# Fitting a minibinder to a DUF4367 protein

The surface covered by the binder was mostly β-strand, edged by loops. It offered small hydrophobic and hydroxyl-bearing side chains, acidic groups, a proline-rich loop and an aromatic patch. It belonged to a DUF4367 domain-containing protein from Bacillaceae, and the binder was a helical protein of 84 residues. All structures and binding effects here were computed, not measured, and may be mistaken.

Target sequence: MRRLLVYYLTLSLILIGCSNEETNLTSFNNSELKSKLEEQSFHPKVPTKLPFKVSDTSFDAGPPDQKSNTYIIDFYGTENEHLGLTVSRGVAVSTNLETTGVEIGDEKGKFAENKNGVKYLSWEDEGIRYQLQYFSKTSDTEVNKGELIETAKLFQ

Starting binder: MTLQEAILEILVYRKMKKLAEGGGHLAGVKITKEQFEKILKVLKPKAEELFKEKDPEETKKKIEEIVEELMEEFKKKEEKEEKQ

The binder's first helix lay across the target's strands, its second met the proline-rich loop, and its third began near target Phe135. Each variant was made from, and compared with, the incumbent, meaning the best design so far.

## 1. Asp55Leu and Glu57Thr

With Asp55Leu and Glu57Thr, the variant scored far below the starting design, which remained the incumbent. Asp55, in the loop before the binder's third helix, had touched target Asn116, while Glu57 had rested against target Phe135. The variant could not be placed reliably on the target, so neither its contacts nor the share of each mutation could be read.

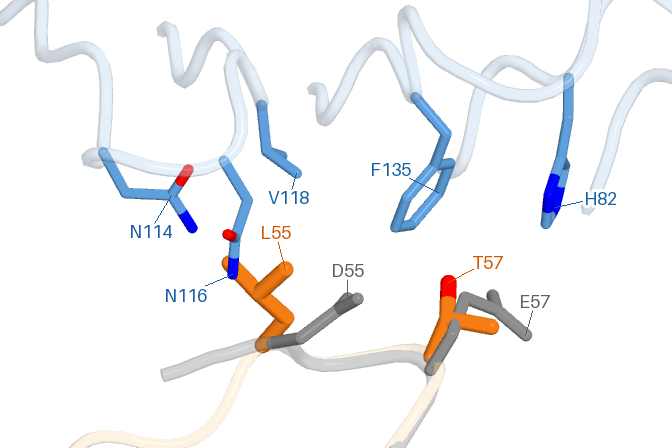
Asp55Leu and Glu57Thr laid onto the earlier pose near target Asn116 and Phe135, with old side chains gray, new ones orange and target residues blue. In every panel, a dashed line is a polar contact in that particular model; the discussion ignores those that don't recur across predictions.

## 2. Ala6Ser and Phe36Tyr

Ala6Ser and Phe36Tyr together were predicted to improve binding, and this variant became the incumbent. In the first helix, Ala6 had simply touched target Thr70, whereas serine hydrogen-bonded to it. In the second, Tyr36 kept the phenylalanine's contact with target Pro63. Binder Met1 also gained a backbone hydrogen bond to target Ala92. Pairing hydroxyls at Thr70 was a plausible benefit, though neither mutation was tested alone.

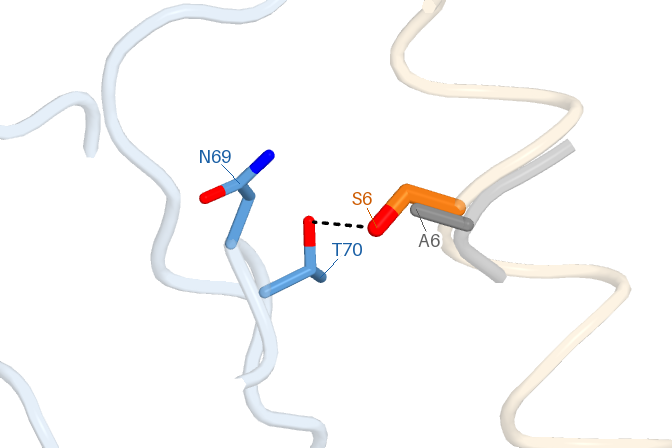
Ala6Ser beside target Asn69 and Thr70.

## 3. Pro56Ala

Predicted affinity decreased with Pro56Ala, so the incumbent kept its proline. At the start of the third helix, Pro56 had lain against target Tyr120 and Phe135. Alanine reached only Phe135, and neighbouring Asp55 lost touch with target Asn116. Proline's ring probably both filled this aromatic patch and steadied the backbone.

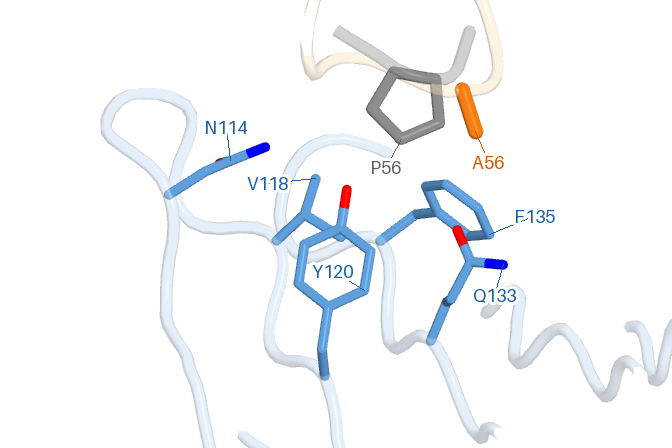
Pro56Ala near target Val118, Tyr120 and Phe135.

## 4. Tyr13Phe and Glu57Asp

The variant carrying Tyr13Phe and Glu57Asp scored level with the incumbent and was not kept. Phe13, in the first helix, covered target Gly62, Pro63 and Pro64 as tyrosine had, suggesting that the ring mattered more than its hydroxyl. Asp57 preserved both the negative charge and the contact with target Phe135.

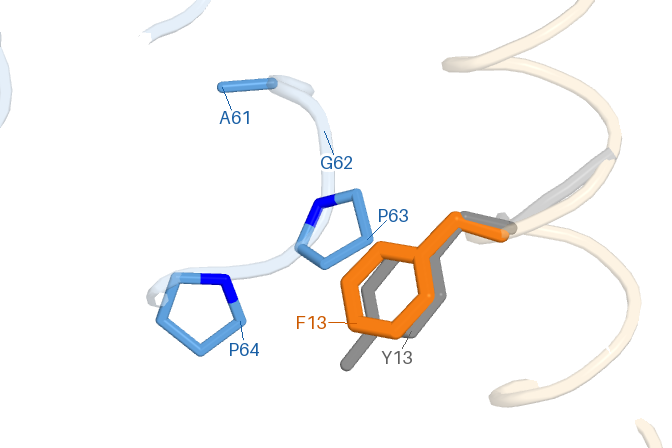
Tyr13Phe against target Gly62, Pro63 and Pro64.

## 5. Glu57Lys and Lys60Ile

Glu57Lys and Lys60Ile increased predicted affinity, giving a new incumbent. Lys57 still leaned on target Phe135 but added a hydrogen bond to target His82, and binder Met1 came into contact with target Asn69. Lysine can lay its hydrocarbon stem against a ring while its tip donates a hydrogen bond. Binder position 60, in the third helix, had no consistent target contact as either residue, although an indirect contribution remained possible.

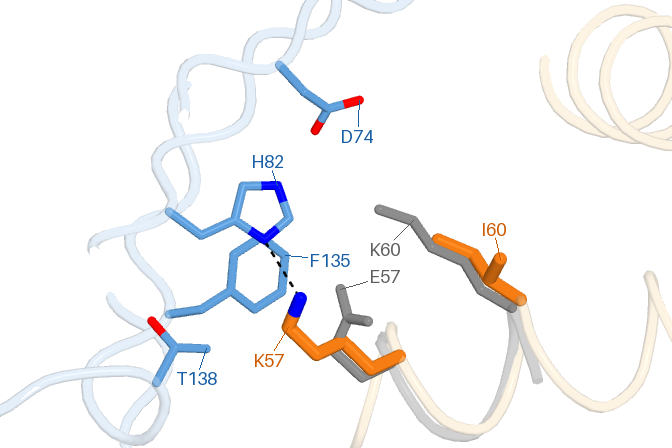
Glu57Lys and Lys60Ile with target Asp74, His82, Phe135 and Thr138.

## 6. Ser6Ala and Lys57Glu

Two reversions, Ser6Ala and Lys57Glu, were predicted to impair binding and were discarded. Alanine only grazed target Thr70, and glutamate stayed against target Phe135 without bonding to His82. Binder Ile10 traded target Ala61 for Tyr71, and Met1 left target Asn69. The lost hydrogen bonds offered a likely explanation, but their effects could not be separated.

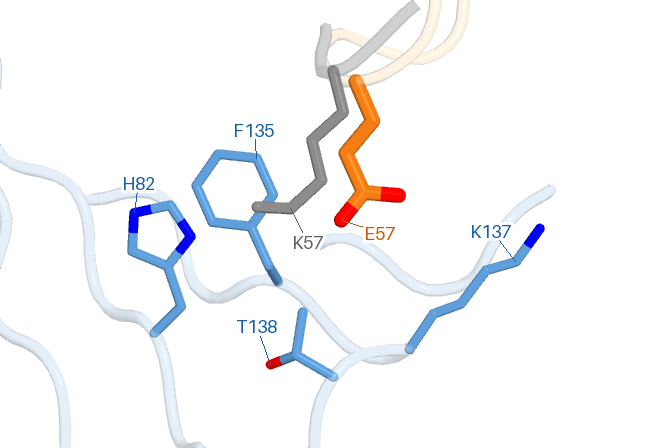
Lys57Glu near target His82, Phe135 and Lys137.

## 7. Tyr13Val and Tyr36Ser

Combining Tyr13Val with Tyr36Ser sharply decreased predicted affinity, and the incumbent stood. Both tyrosines had met the target's proline-rich loop. Val13 kept Pro63 but lost Gly62 and Pro64, while Ser36 made no lasting contact. Binder Met1 also lost its hold, and new contacts elsewhere, including a hydrogen bond from Asp55 to target Asn116, did not compensate. Flat aromatic rings stack well against proline, which these small replacements probably could not imitate.

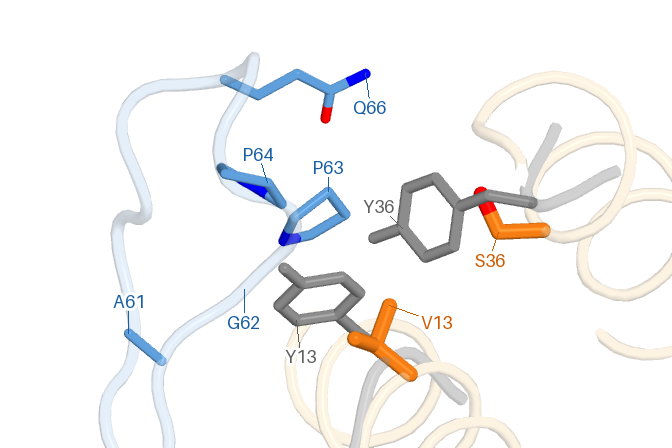
Tyr13Val and Tyr36Ser around target Gly62, Pro63 and Pro64.

## 8. Tyr13Ile and Asp55Thr

Tyr13Ile with Asp55Thr scored far below the incumbent and was dropped. No dependable pose emerged to show what became of the contacts with the target's proline-rich loop and Asn116. Isoleucine is hydrophobic but lacks a flat face, so it may have suited that loop poorly. The threonine could also have been responsible.

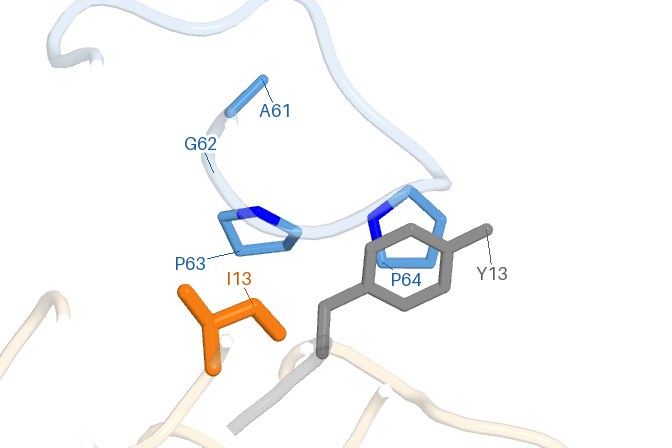
Tyr13Ile beside target Gly62, Pro63 and Pro64.

## 9. Tyr36Gly

On its own, Tyr36Gly was predicted to impair binding severely, so tyrosine stayed. Glycine gave up the contact with target Pro63. Although binder Glu9 now touched that proline and Ile7 touched target Ile72, Ser6 lost its hydrogen bond to target Thr70, and Met1 lost target Asn69 and Ala92. These distant changes suggested that the ring helped seat the whole binder, though glycine may also have weakened the second helix.

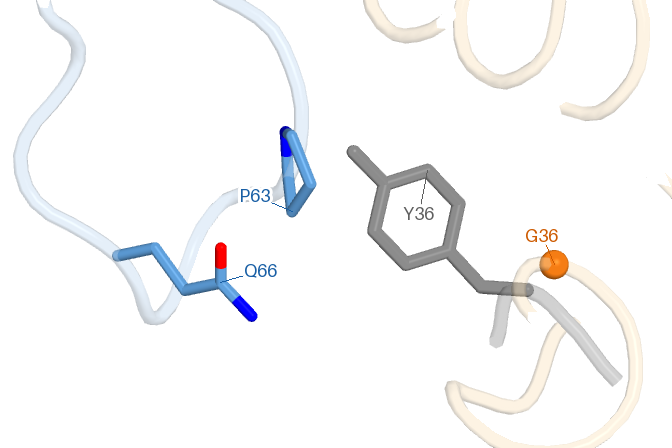
Tyr36Gly near target Pro63 and Gln66.

## 10. Leu3Ser and Tyr13Leu

Predicted affinity decreased steeply with Leu3Ser and Tyr13Leu, and neither was retained. Early in the first helix, Leu3 had nestled against target Val91 and Val93 while its backbone bonded to Ala92. The variant's position on the target was too uncertain to interpret. Serine would cover those valines poorly, and leucine would offer the target's prolines no ring, so either could have contributed.

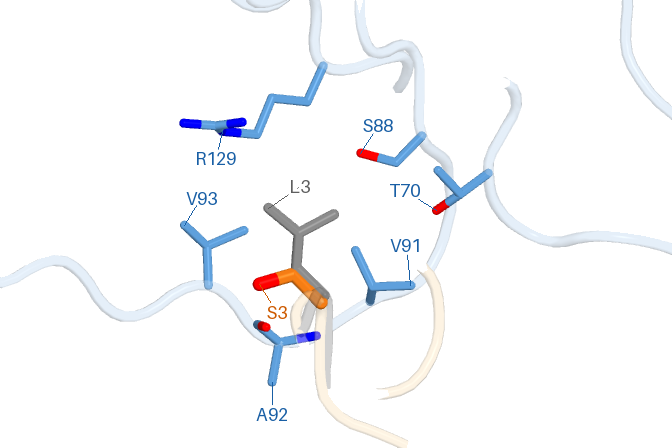
Leu3Ser laid onto the earlier pose near target Val91, Ala92 and Val93.

## 11. Met1Leu and Lys57Val

Met1Leu and Lys57Val left predicted affinity essentially unchanged, and the incumbent held. At the binder's N-terminus, leucine kept the contact with target Asn69 and the backbone bond to Ala92, and also reached Val91. Val57 touched target Phe135 but could not bond to His82. That bond was therefore perhaps dispensable, unless the leucine offset its loss.

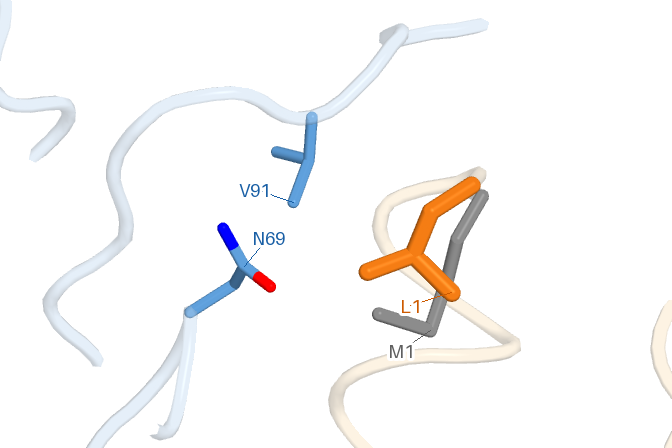
Met1Leu beside target Asn69 and Val91.

## 12. Met1Glu

Met1Glu scored about the same as the incumbent and was set aside. Glutamate hydrogen-bonded to target Asn69, which methionine had merely touched, and the backbone bond to target Ala92 persisted. Hydrogen bonds at an exposed terminus compete with water, which may explain why this one brought no predicted gain.

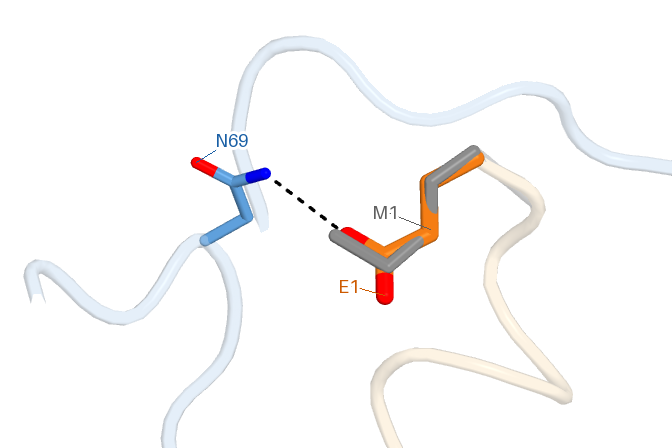
Met1Glu next to target Asn69.

## 13. Met1Tyr and Ile10His

The pair Met1Tyr and Ile10His scored well below the incumbent, a large loss, and was rejected. Tyr1 exchanged target Asn69 for Val91 and kept the backbone bond. Ile10, midway along the first helix, had sat among target Asp60, Ala61, Thr70 and Ile72. Histidine swapped Ala61 for Gly62 and hydrogen-bonded to Ser68 and the Thr70 backbone.

Meanwhile, binder Leu11 lost target Ile72, and Arg14 lost its salt bridge to target Asp60. A bulky polar ring at position 10 may have displaced these neighbours, although the tyrosine's part was not isolated.

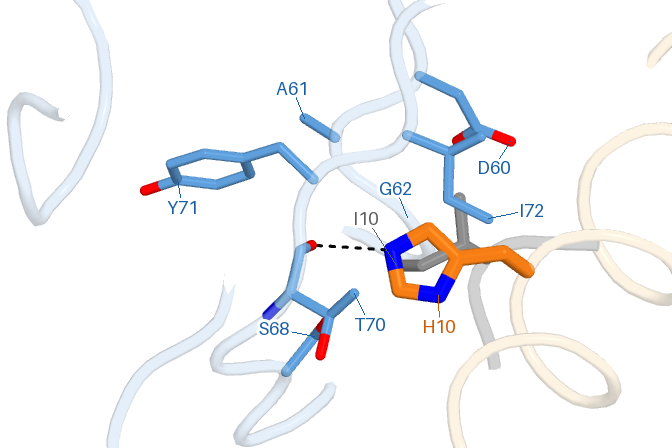
Ile10His among target Asp60, Ser68, Thr70 and Ile72.

## 14. Ile10Val

Ile10Val increased predicted affinity and was adopted into the incumbent. Valine touched the same target residues as isoleucine: Asp60, Ala61, Thr70 and Ile72. The contacts thus did not explain the gain. One possibility was that a side chain smaller by a methylene group let the helix settle more comfortably on the strands.

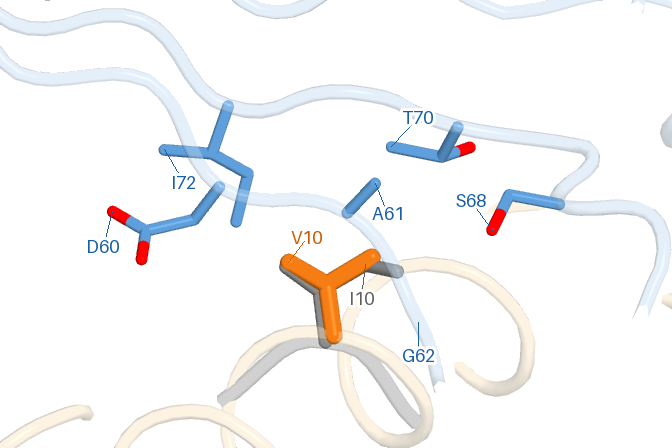
Ile10Val among target Asp60, Ala61, Thr70 and Ile72.

## 15. Leu3Ile and Asp55Tyr

Leu3Ile with Asp55Tyr was predicted neither to improve nor to impair binding, and the incumbent remained. Ile3 kept target Val91, Arg129 and the backbone bond to Ala92, but exchanged Val93 for Ser88. Tyr55 extended beyond target Asn116 to Val118 and Phe135. However, binder Pro56 lost Val118, and Lys54 lost both its backbone bond to target Asn114 and its proximity to Lys115. Gains and losses may have cancelled.

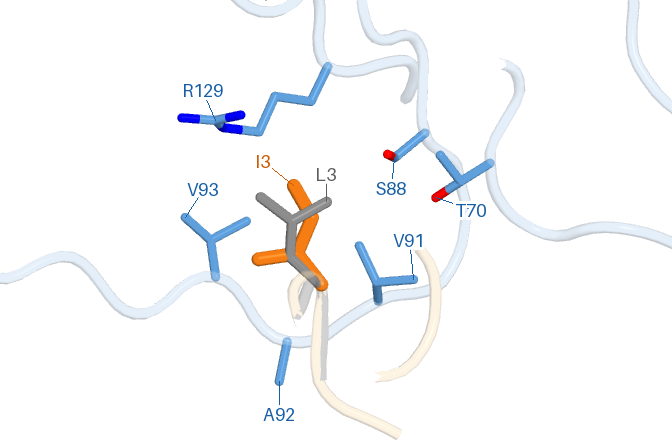
Leu3Ile near target Ser88, Val91, Val93 and Arg129.

## 16. Lys54Ala and Asp55Asn

With Lys54Ala and Asp55Asn, predicted affinity held steady, so neither was carried forward. In the binder's loop, alanine removed a positive charge close to target Lys115 while still touching that residue. The backbone bond to target Asn114 survived, but the one to Asn116 did not. Asn55 touched Asn116 as aspartate had. Relief from repulsion may have balanced the lost bond, or neither mattered much.

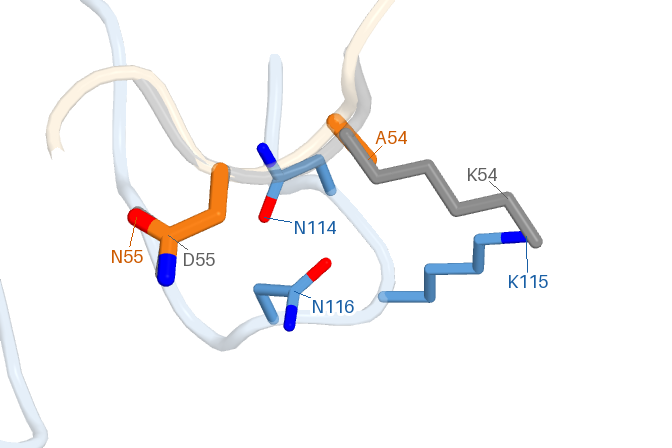
Lys54Ala and Asp55Asn beside target Asn114, Lys115 and Asn116.

## 17. Ser6Ala and Arg14Ser

Ser6Ala and Arg14Ser scored below the incumbent and were not kept. Ala6 gave up hydrogen bonds to the side chain and backbone of target Thr70, and binder Met1 lost target Asn69. From the first helix, Arg14 had formed salt bridges with target Asp60 and Asp74, whereas the short, neutral serine reached only Asp60, with a hydrogen bond. Both mutations weakened polar pairing, and either could explain the decline.

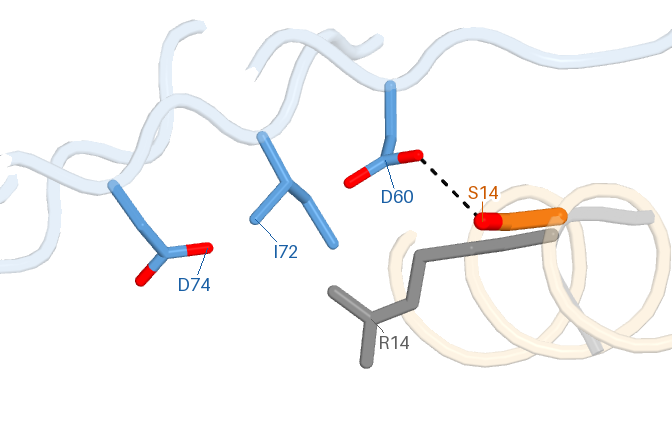
Arg14Ser facing target Asp60, Ile72 and Asp74.

## 18. Ser6Ala and Lys57Glu

Repeated with Val10 in place, Ser6Ala and Lys57Glu again decreased predicted affinity, leaving the incumbent unchanged. The hydrogen bonds to target Thr70 and His82 disappeared, although Glu57 still touched Phe135. Binder Met1, Leu3 and Lys54 also lost contacts with target Asn69, Val93 and Asn114, respectively. A new salt bridge between binder Asp55 and target Lys137 was apparently insufficient compensation.

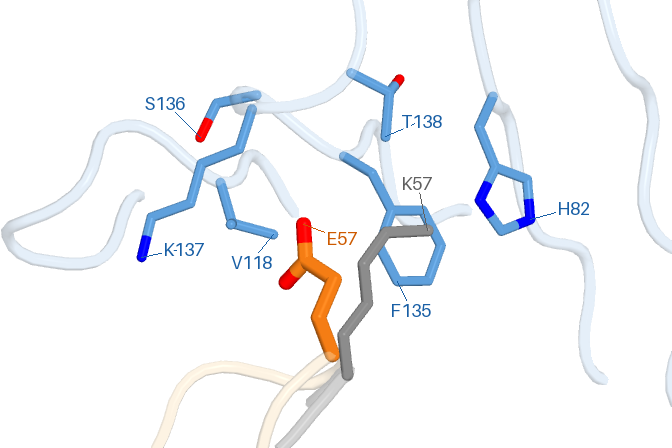
Lys57Glu near target His82, Phe135 and Lys137.

## The final design and the target's preferences

The best design was variant 14, carrying Ala6Ser, Ile10Val, Phe36Tyr, Glu57Lys and Lys60Ile. It scored far above the starting design, with a confidently predicted interface.

Final binder: MTLQESILEVLVYRKMKKLAEGGGHLAGVKITKEQYEKILKVLKPKAEELFKEKDPKETIKKIEEIVEELMEEFKKKEEKEEKQ

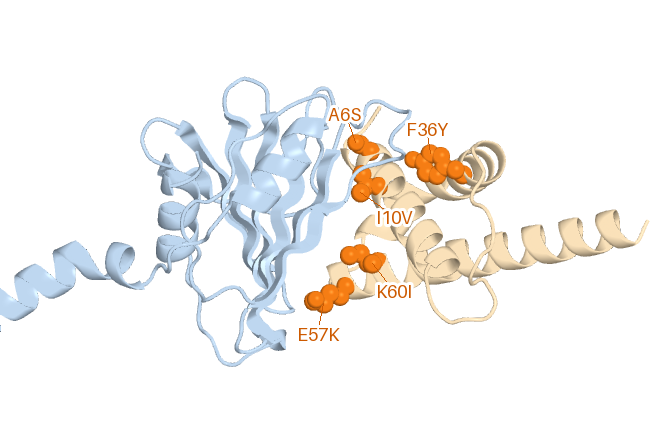
The final complex, with the target pale blue, the binder pale orange and side chains that differ from the start as orange spheres.

Along the first helix, the predictions favored a branched hydrophobic residue at binder position 3 beside target Val91, serine at 6 to pair with Thr70, compact valine at 10, and arginine at 14 facing Asp60 and Asp74. Binder Ile7 and Leu11, never varied, covered target Thr86 and Ile72. Of these preferences, only valine's was tested in isolation.

Around target Pro63, the predictions favored aromatic rings at binder positions 13 and 36. Near target Phe135, they favored proline at 56 and, less certainly, lysine or valine over glutamate at 57. Binder position 1 accepted different chemistries while keeping its backbone bond to target Ala92, and positions 54 and 55 tolerated some changes.

The predictions argued against removing either aromatic ring or replacing Pro56 with alanine. Histidine at 10, serine at 3, and leucine or threonine at 55 also warranted caution, although each appeared only alongside another mutation.